# Mutating a minibinder against UPF0122 protein SAMN02910264_01909

The target is UPF0122 protein SAMN02910264_01909 from Eubacteriales.

Target sequence: MREKSVRTDLLLDFYGNLLTPKMRRTCESYYNDDLTLAEIAESEGISRQGVHDTVKRAEKQLEEYEEKLGLLKLFEMQQAKAKIALEHIKSGDTDKAAKELEELIEEM

Starting binder: DDFLAEFFRKLFKYMRENNEIYYEIVEELFGDDVDLEKYKEELKKLRKKIEKASDDDDEELIELLVEYQKKEKELLKLALKYIKRKRKDDD

Predicted structure:
């Protein structure tokens, strides 16, 4: 695994309780506590490859939950529309601000 | 159910983050003319109820989250109404 992802961190926040407890602990150690695969392997008494495979499997499950439930996408869309509406208000573009607010309210 | 309660509490965290942007929208539009502090106090009371709700009572937690969202919608609808009124005055 090359880079720790902010996206996966958020998915773990939303869906972590749907993972097995062991899988969740391994992912939290890796993403939240910034432990290396070697440190996790030593702590859990398994190989470094076993930790890597557990994290990769958990990442795939988290993405599958997001594909089906879409909560992160919905939350990010709401946040983006609110920020765009605020920008239009500050710049005096009331037509575009109203449009963004209408869309945001409809999606809530 | 502890799984559902944990999920709803995480969802609530992100709702509160969005609500900060909604406060900025209202402050930009209304400045000192809106009793935003009264609105914030109502949401603070709801937050405390959500934090104190039992993890075993999913219905109470859901009802409180729905009420919180309704208050957010009310704020955004007020902003929208003000913008539309100002558009008509400029025409």
């Amino acid at each position: 695994m090359r880079e720790k992802s902010v996206r996966t961190d958020l998915l773990l926040d939303f869906y972590g309780n749907l993972l097995t407890p062991k899988m969740r602990r391994t992912c939290e150690s890796y993403y939240n506590d910034d432990l290396t695969l070697a440190e996790i392997a030593e702590s859990e008494g398994i190989s470094r490859q076993g930790v890597h495979d557990t994290v990769k499997r958990a990442e795939k499950q988290l993405e599958e939950y997001e594909e089906k439930l879409g909560l992160l996408k919905l939350f990010e869309m709401q946040q983006a529309k609110a920020k765009i509406a605020l920008e239009h208000i500050k710049s005096g573009d009331t037509d575009k601000a109203a449009k963004e607010l209408e869309e945001l309210i409809e999606e809530m | 159910d502890d799984f559902l309660a944990e999920f709803f509490r995480k969802l609530f965290k992100y709702m509160r983050e969005n609500n900060e942007i909604y406060y900025e929208i209202v402050e930009e539009l209304f400045g000192d003319d809106v009793d935003l502090e009264k609105y914030k106090e109502e949401l603070k009371k709801l937050r405390k109820k959500i934090e104190k709700a039992s993890d075993d009572d999913d219905e109470e937690l859901i009802e409180l989250l729905v009420e919180y969202q309704k208050k957010e919608k009310e704020l955004l609808k007020l902003a929208l109404k003000y913008i539309k009124r100002k558009r008509k005055d400029d025409d």

All structures and binding outcomes here are computed predictions, and none comes from an experiment.

## p.Ile21Met, p.Glu28Gln, p.Leu80His

Problem: How does the starting binder, our first parent, respond to these mutations?

Solution: Predicted binding is weaker, so the parent stays. In helix 1, Met21 keeps isoleucine's contacts, while Gln28 loses target Ile89. In helix 3, His80 puts a polar ring against target Ala98, Leu101 and Ile105, which probably suit leucine better. Binder Lys84 also loses its salt bridge to target Glu102.

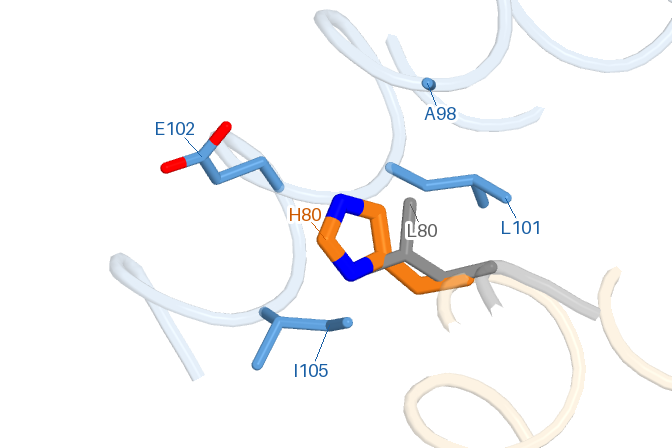
Mutation p.Leu80His, old side chain gray and new orange, with target Ala98, Leu101, Glu102 and Ile105 in blue. Dashes in these pictures mark polar contacts in a single prediction; the discussion ignores those that don't recur across predictions.

## p.Leu11Ile, p.Ile83Leu

Problem: Does swapping leucine and isoleucine in helices 1 and 3 matter?

Solution: The mutant ranks better and becomes the parent. Leu11 only grazes target Phe14, whereas Ile11 rests against target Leu71. Leu83 keeps isoleucine's partners and adds target Ala97 and Leu101. Different branching may improve the hydrophobic fit at either site.

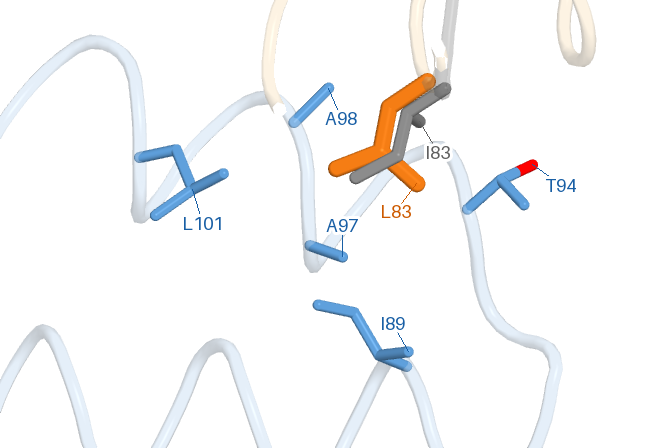
Mutation p.Ile83Leu with target Ile89, Thr94, Ala97, Ala98 and Leu101.

## p.Phe3Gln, p.Glu6Val, p.Lys77Ile

Problem: What follows from removing an aromatic ring and two charges?

Solution: Predicted binding is about the same, and the parent stays. Gln3 loses a backbone hydrogen bond to target Asn17, and Val6 a salt bridge to target Arg24, suggesting neither is essential. Ile77 touches target Ile105, as lysine does.

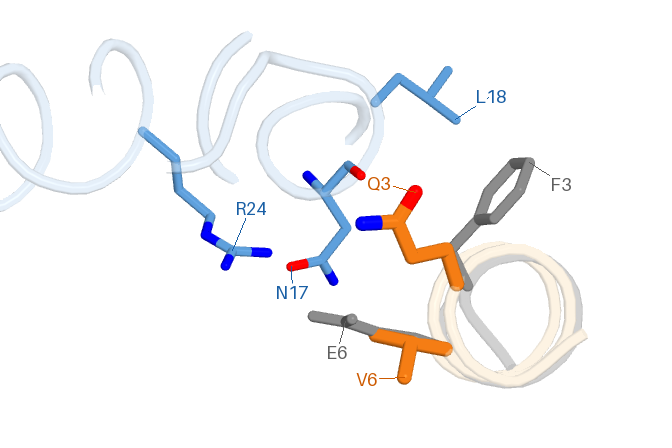
Mutations p.Glu6Val and p.Phe3Gln with target Asn17, Leu18 and Arg24.

## p.Ile21Glu, p.Glu24Leu, p.Arg87Tyr

Problem: What if helix 1's glutamate shifts position and helix 3 gains a tyrosine?

Solution: This mutant ranks far worse and is dropped. Glu21 loses target Gln79 and brings a charge against target Ala82, plausibly a costly place to shed water. Leu24 still meets target Leu86, while Tyr87 gives up the salt bridge to target Asp95.

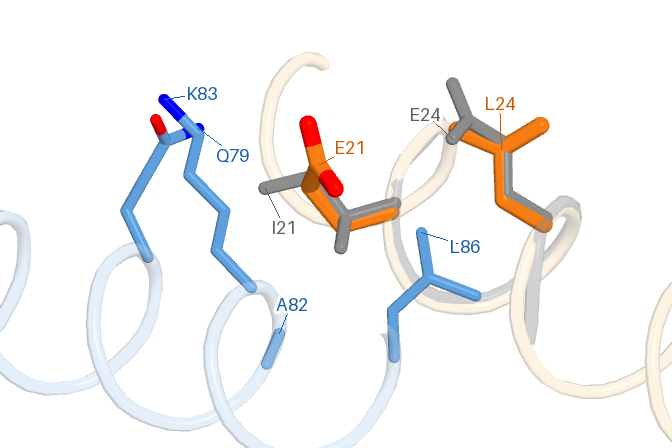
Mutations p.Ile21Glu and p.Glu24Leu with target Gln79, Ala82, Lys83 and Leu86.

## p.Tyr14Lys, p.Ile25Val, p.Arg87Ile

Problem: How do a lysine and two branched side chains fare?

Solution: The ranking hardly moves, so the parent remains. Lys14 turns a hydrogen bond with target Asp13 into a salt bridge, while binder Lys10 and Lys13 lose theirs. Ile87 trades its bridge to target Asp95 for contact with target Thr94. The shorter Val25 loses target Ala82 and Ile89. Gains and losses may cancel.

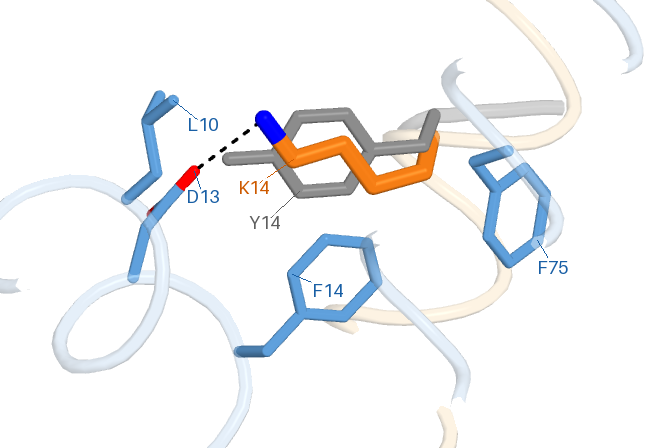
Mutation p.Tyr14Lys with target Leu10, Asp13, Phe14 and Phe75.

## p.Glu6Asn, p.Asn18Arg

Problem: What does a more positive helix 1 do?

Solution: By the model, this mutant is less likely to bind, and it is discarded. Asn6 loses the salt bridge to target Arg24. Arg18 keeps a hydrogen bond to target Gln78 but leaves target Phe75. Binder Phe7, Ile11 and Ile25 also lose contacts, so bulky arginine may unsettle the helix's fit.

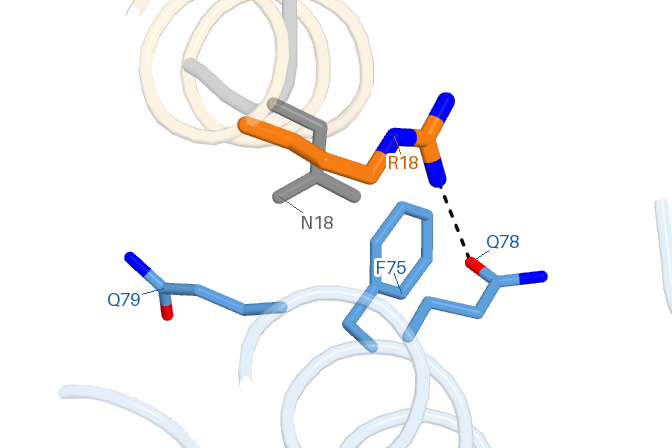
Mutation p.Asn18Arg with target Phe75, Gln78 and Gln79.

## p.Asn18Met, p.Glu24Tyr, p.Leu80Arg

Problem: What comes of enlarging these three side chains?

Solution: Predicted binding is much weaker, and the parent stands. Arg80 forms a salt bridge with target Glu102 but loses target Ala98; like histidine, it probably suits this largely hydrophobic patch poorly. Met18 lies against target Phe75, Gln78 and Gln79, and Tyr24 keeps target Leu86, though either could share the blame.

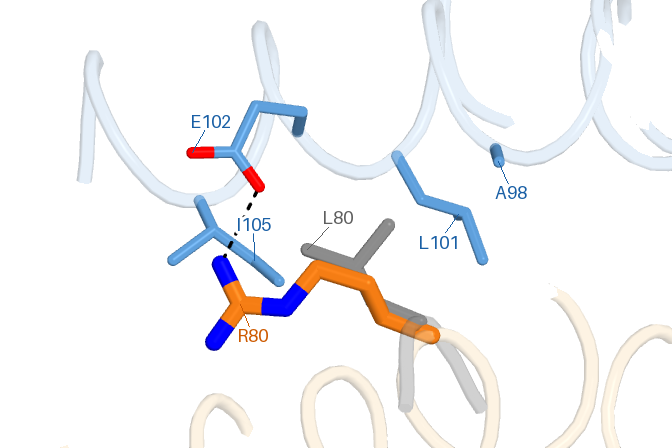
Mutation p.Leu80Arg with target Ala98, Leu101, Glu102 and Ile105.

## p.Leu29Ala, p.Gln69Ile, p.Lys73Glu

Problem: How does trimming a helix 1 leucine combine with two helix 3 mutations?

Solution: The combination ranks worse and is set aside. Ala29 scarcely reaches target Ile89. Ile69 and Glu73 largely let go of target Met108, and lysine's hydrogen bond to its backbone disappears. Any of these losses could matter.

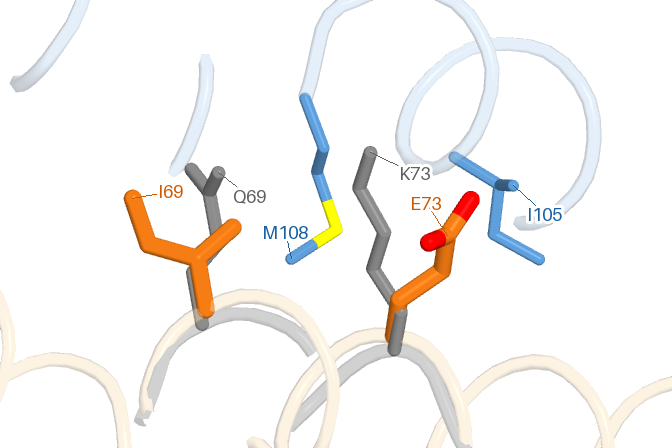
Mutations p.Lys73Glu and p.Gln69Ile with target Ile105 and Met108.

## p.Phe3Trp, p.Phe7Asp, p.Leu29Met

Problem: What happens when both ends of helix 1 change?

Solution: The mutant is predicted to bind far more weakly and is not kept. Asp7 gains a salt bridge to target Arg24 but abandons phenylalanine's packing against target Tyr15 and Leu71, probably the main cost. Binder Lys10 and Lys13 lose their bridges to target Asp13. Trp3 touches target Asn17 without the former hydrogen bond, and Met29 retains target Ile89.

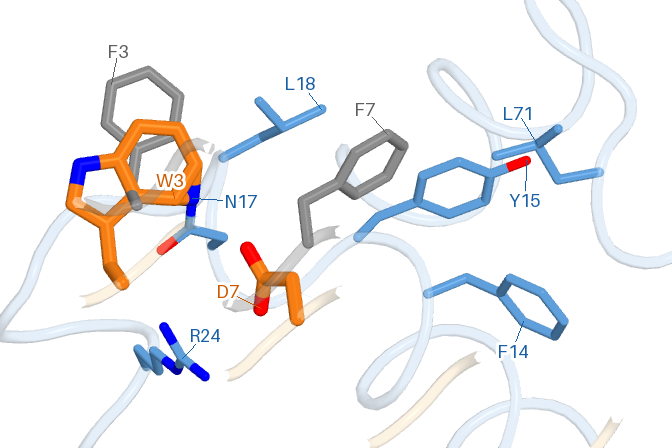
Mutations p.Phe7Asp and p.Phe3Trp with target Tyr15, Asn17, Arg24 and Leu71.

## p.Glu6Leu, p.Tyr14Lys, p.Arg87Ile

Problem: How do Lys14 and Ile87 fare alongside Leu6?

Solution: Predicted binding is stronger, making this the parent. Leu6 keeps target Asn17 without the bridge to target Arg24. Lys14 again pairs with target Asp13, and Ile87 meets target Thr94 and Asp95. Binder Ile11 and Met15 reach target Phe75, perhaps using room that tyrosine vacates. The earlier Lys14 mutant has Glu6 and Val25, so the difference may lie in gaining Leu6, keeping Ile25, or both.

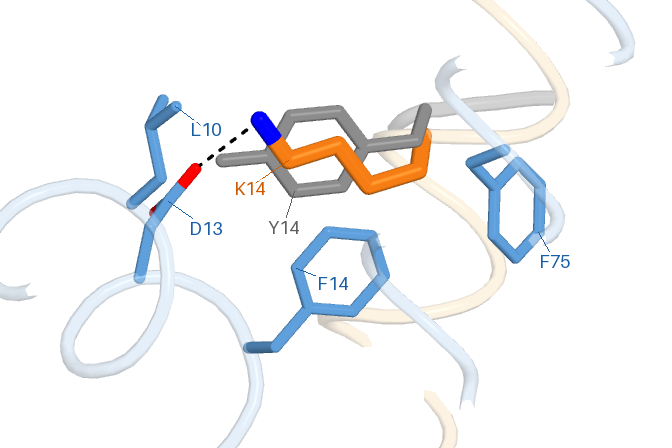
Mutation p.Tyr14Lys beside target Leu10, Asp13, Phe14 and Phe75.

## p.Phe3Ala, p.Glu28Ala, p.Tyr39Ile

Problem: What comes of shrinking these three side chains?

Solution: The mutant is predicted to bind more tightly and becomes the parent. Position 3 only brushes the target either way, Ala28 gives up glutamate's packing against target Ile89 and Lys90, and position 39, in helix 2, has no lasting target contact. The contacts do not explain the gain.

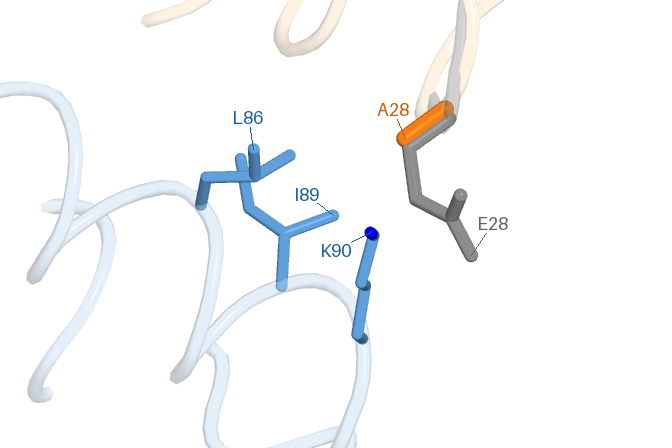
Mutation p.Glu28Ala with target Leu86, Ile89 and Lys90.

## p.Tyr22Phe, p.Ile25Val, p.Gln69Asp

Problem: What if helix 1 sheds a hydroxyl and a methyl while helix 3 gains an acid?

Solution: The result ranks far worse, leaving the parent in place. Phe22 keeps target Ala82 and Leu104, but Val25 loses target Ile89 and Asp69 loses target Met108. Reduced cover of these two hydrophobic residues is a plausible cause.

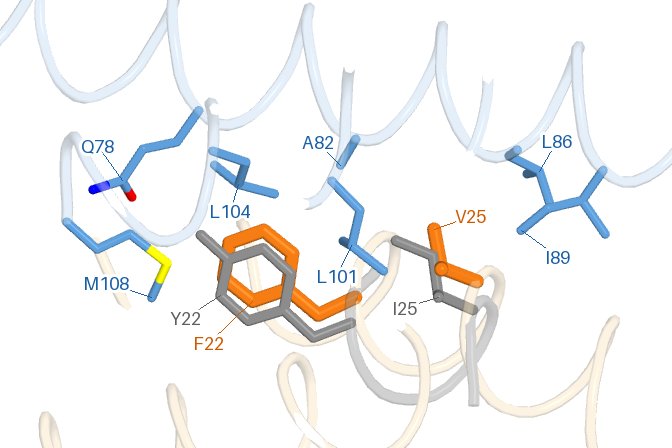
Mutations p.Tyr22Phe and p.Ile25Val with target Ala82, Leu86, Ile89 and Leu104.

## p.Ala3Tyr, p.Asn18Lys, p.Ile21Ala

Problem: Does redistributing bulk along helix 1 change the prediction?

Solution: The model finds this mutant much less likely to bind, so it is dropped. Ala21 loses nearly all of isoleucine's contact with target Gln79, Ala82 and Lys83, probably leaving a gap. Lys18 moves from target Gln79 to target Gln78, and Tyr3 remains peripheral.

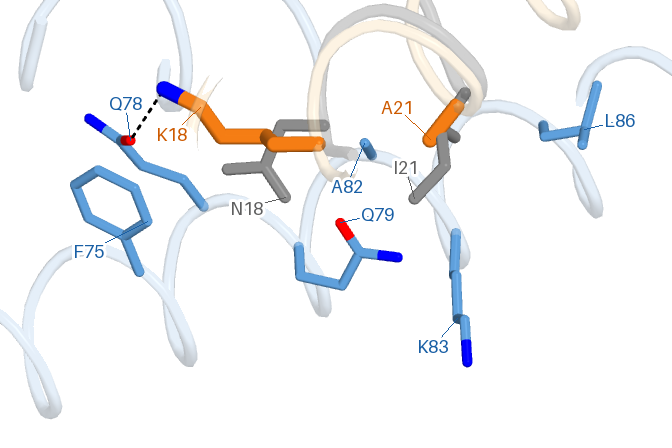
Mutations p.Asn18Lys and p.Ile21Ala with target Gln78, Gln79, Ala82 and Lys83.

## p.Ala28Tyr, p.Gln69Ile, p.Ile87Tyr

Problem: What do two tyrosines and an isoleucine bring?

Solution: Predicted binding is weaker, and the parent stays. Tyr28 gains target Ile89 and Lys90, but Ile69 again slips from target Met108, and Tyr87 loses target Thr94. The helix 3 losses may outweigh the added packing.

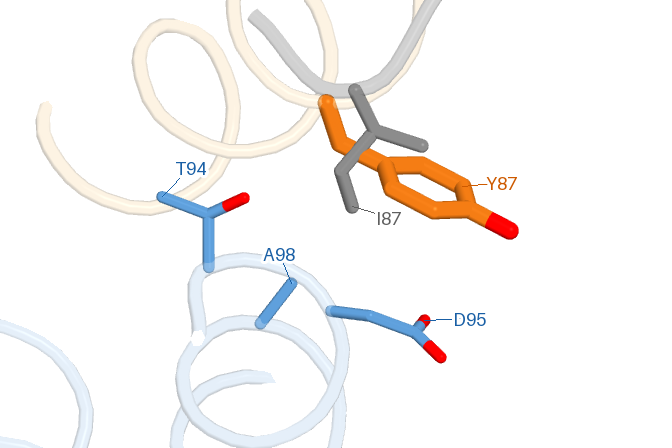
Mutation p.Ile87Tyr with target Thr94, Asp95 and Ala98.

## p.Tyr22Phe, p.Asp33Asn

Problem: How does Phe22 fare when paired with a loop mutation?

Solution: It ranks about level with the parent, which is retained. Phe22 keeps tyrosine's partners and adds target Met108, while position 33 has no stable target contact. This suggests that Val25, Asp69 or both account for the earlier Phe22 mutant's fall.

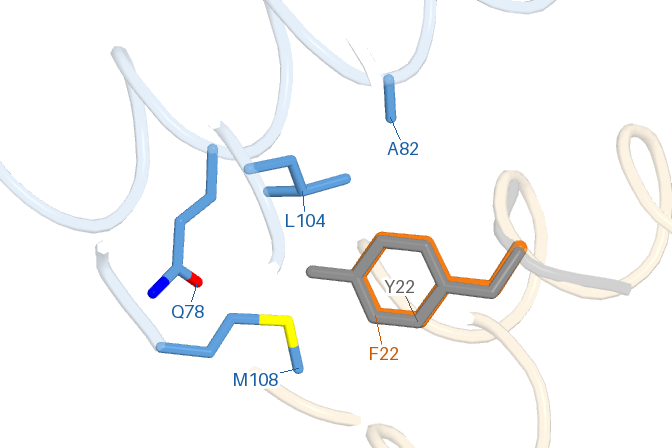
Mutation p.Tyr22Phe with target Gln78, Ala82, Leu104 and Met108.

## p.Glu24Lys, p.Ala79Gly, p.Ile87Phe

Problem: What do a charge reversal, a glycine and a phenyl ring do together?

Solution: Predicted binding is essentially unchanged, and so is the parent. Lys24 still leans on target Leu86, suggesting that its charge matters little. Gly79, like alanine, only skims target Leu101. Phe87 keeps target Asp95 but loses target Thr94.

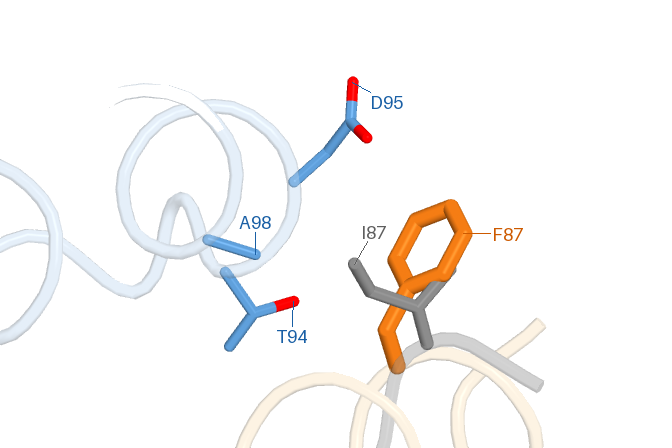
Mutation p.Ile87Phe with target Thr94, Asp95 and Ala98.

## p.Leu6Glu, p.Ile11Glu, p.Leu76Ile

Problem: How do two acids in helix 1 combine with altered branching in helix 3?

Solution: The mutant ranks far worse and is discarded. Glu6 regains the bridge to target Arg24, but Glu11 exchanges target Leu71 and Phe75 for target Phe14, and binder Phe7 and Met15 lose packing. Charge in this hydrophobic cluster is a likely cause, although Ile76 also loses target Met108.

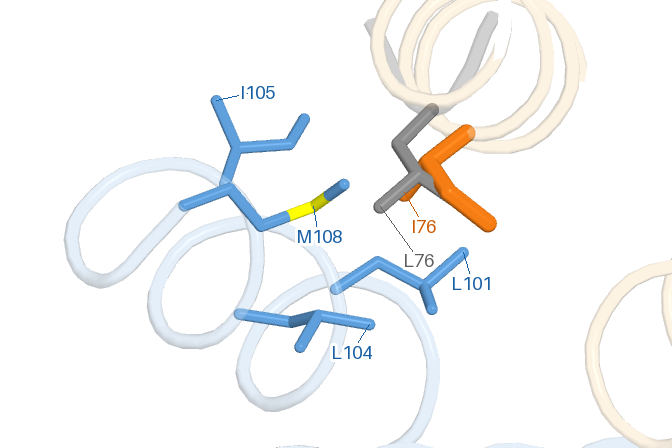
Mutation p.Leu76Ile with target Leu101, Leu104, Ile105 and Met108.

## What this target wants from a binder

The best design ranks far better than the start and carries p.Phe3Ala, p.Glu6Leu, p.Leu11Ile, p.Tyr14Lys, p.Glu28Ala, p.Tyr39Ile, p.Ile83Leu and p.Arg87Ile.

Final binder: DDALALFFRKIFKKMRENNEIYYEIVEALFGDDVDLEKIKEELKKLRKKIEKASDDDDEELIELLVEYQKKEKELLKLALKYLKRKIKDDD

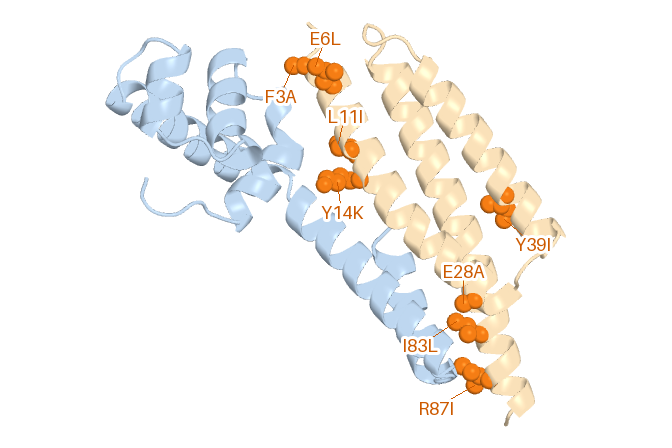
The final complex, target pale blue and binder pale orange, with side chains that differ from the start as orange spheres.

Because the mutations come in groups, preferences at single positions are inferences. On helix 1, the predictions favor hydrophobic Phe7, Ile11 and Met15 against the patch formed by target Tyr15, Leu71 and Phe75, with Lys10 and Lys14 pairing with target Asp13. Further along, they favor Ile21, Ile25 and Leu29 covering target Ala82, Leu86 and Ile89, with either tyrosine or phenylalanine at binder position 22.

On helix 3, they favor leucines at 76, 80 and 83 along the target face from Thr94 to Met108, with Gln69 and Lys73 holding target Met108. Binder positions 3, 6, 24 and 87 appear more flexible in what they accept.

The predictions argue against charge at binder positions 7, 11, 21 and 80, long replacements for Asn18, and shorter side chains at 21 or 29, and perhaps 25. Mutants that gain a salt bridge while putting charge into these hydrophobic sites rank far worse.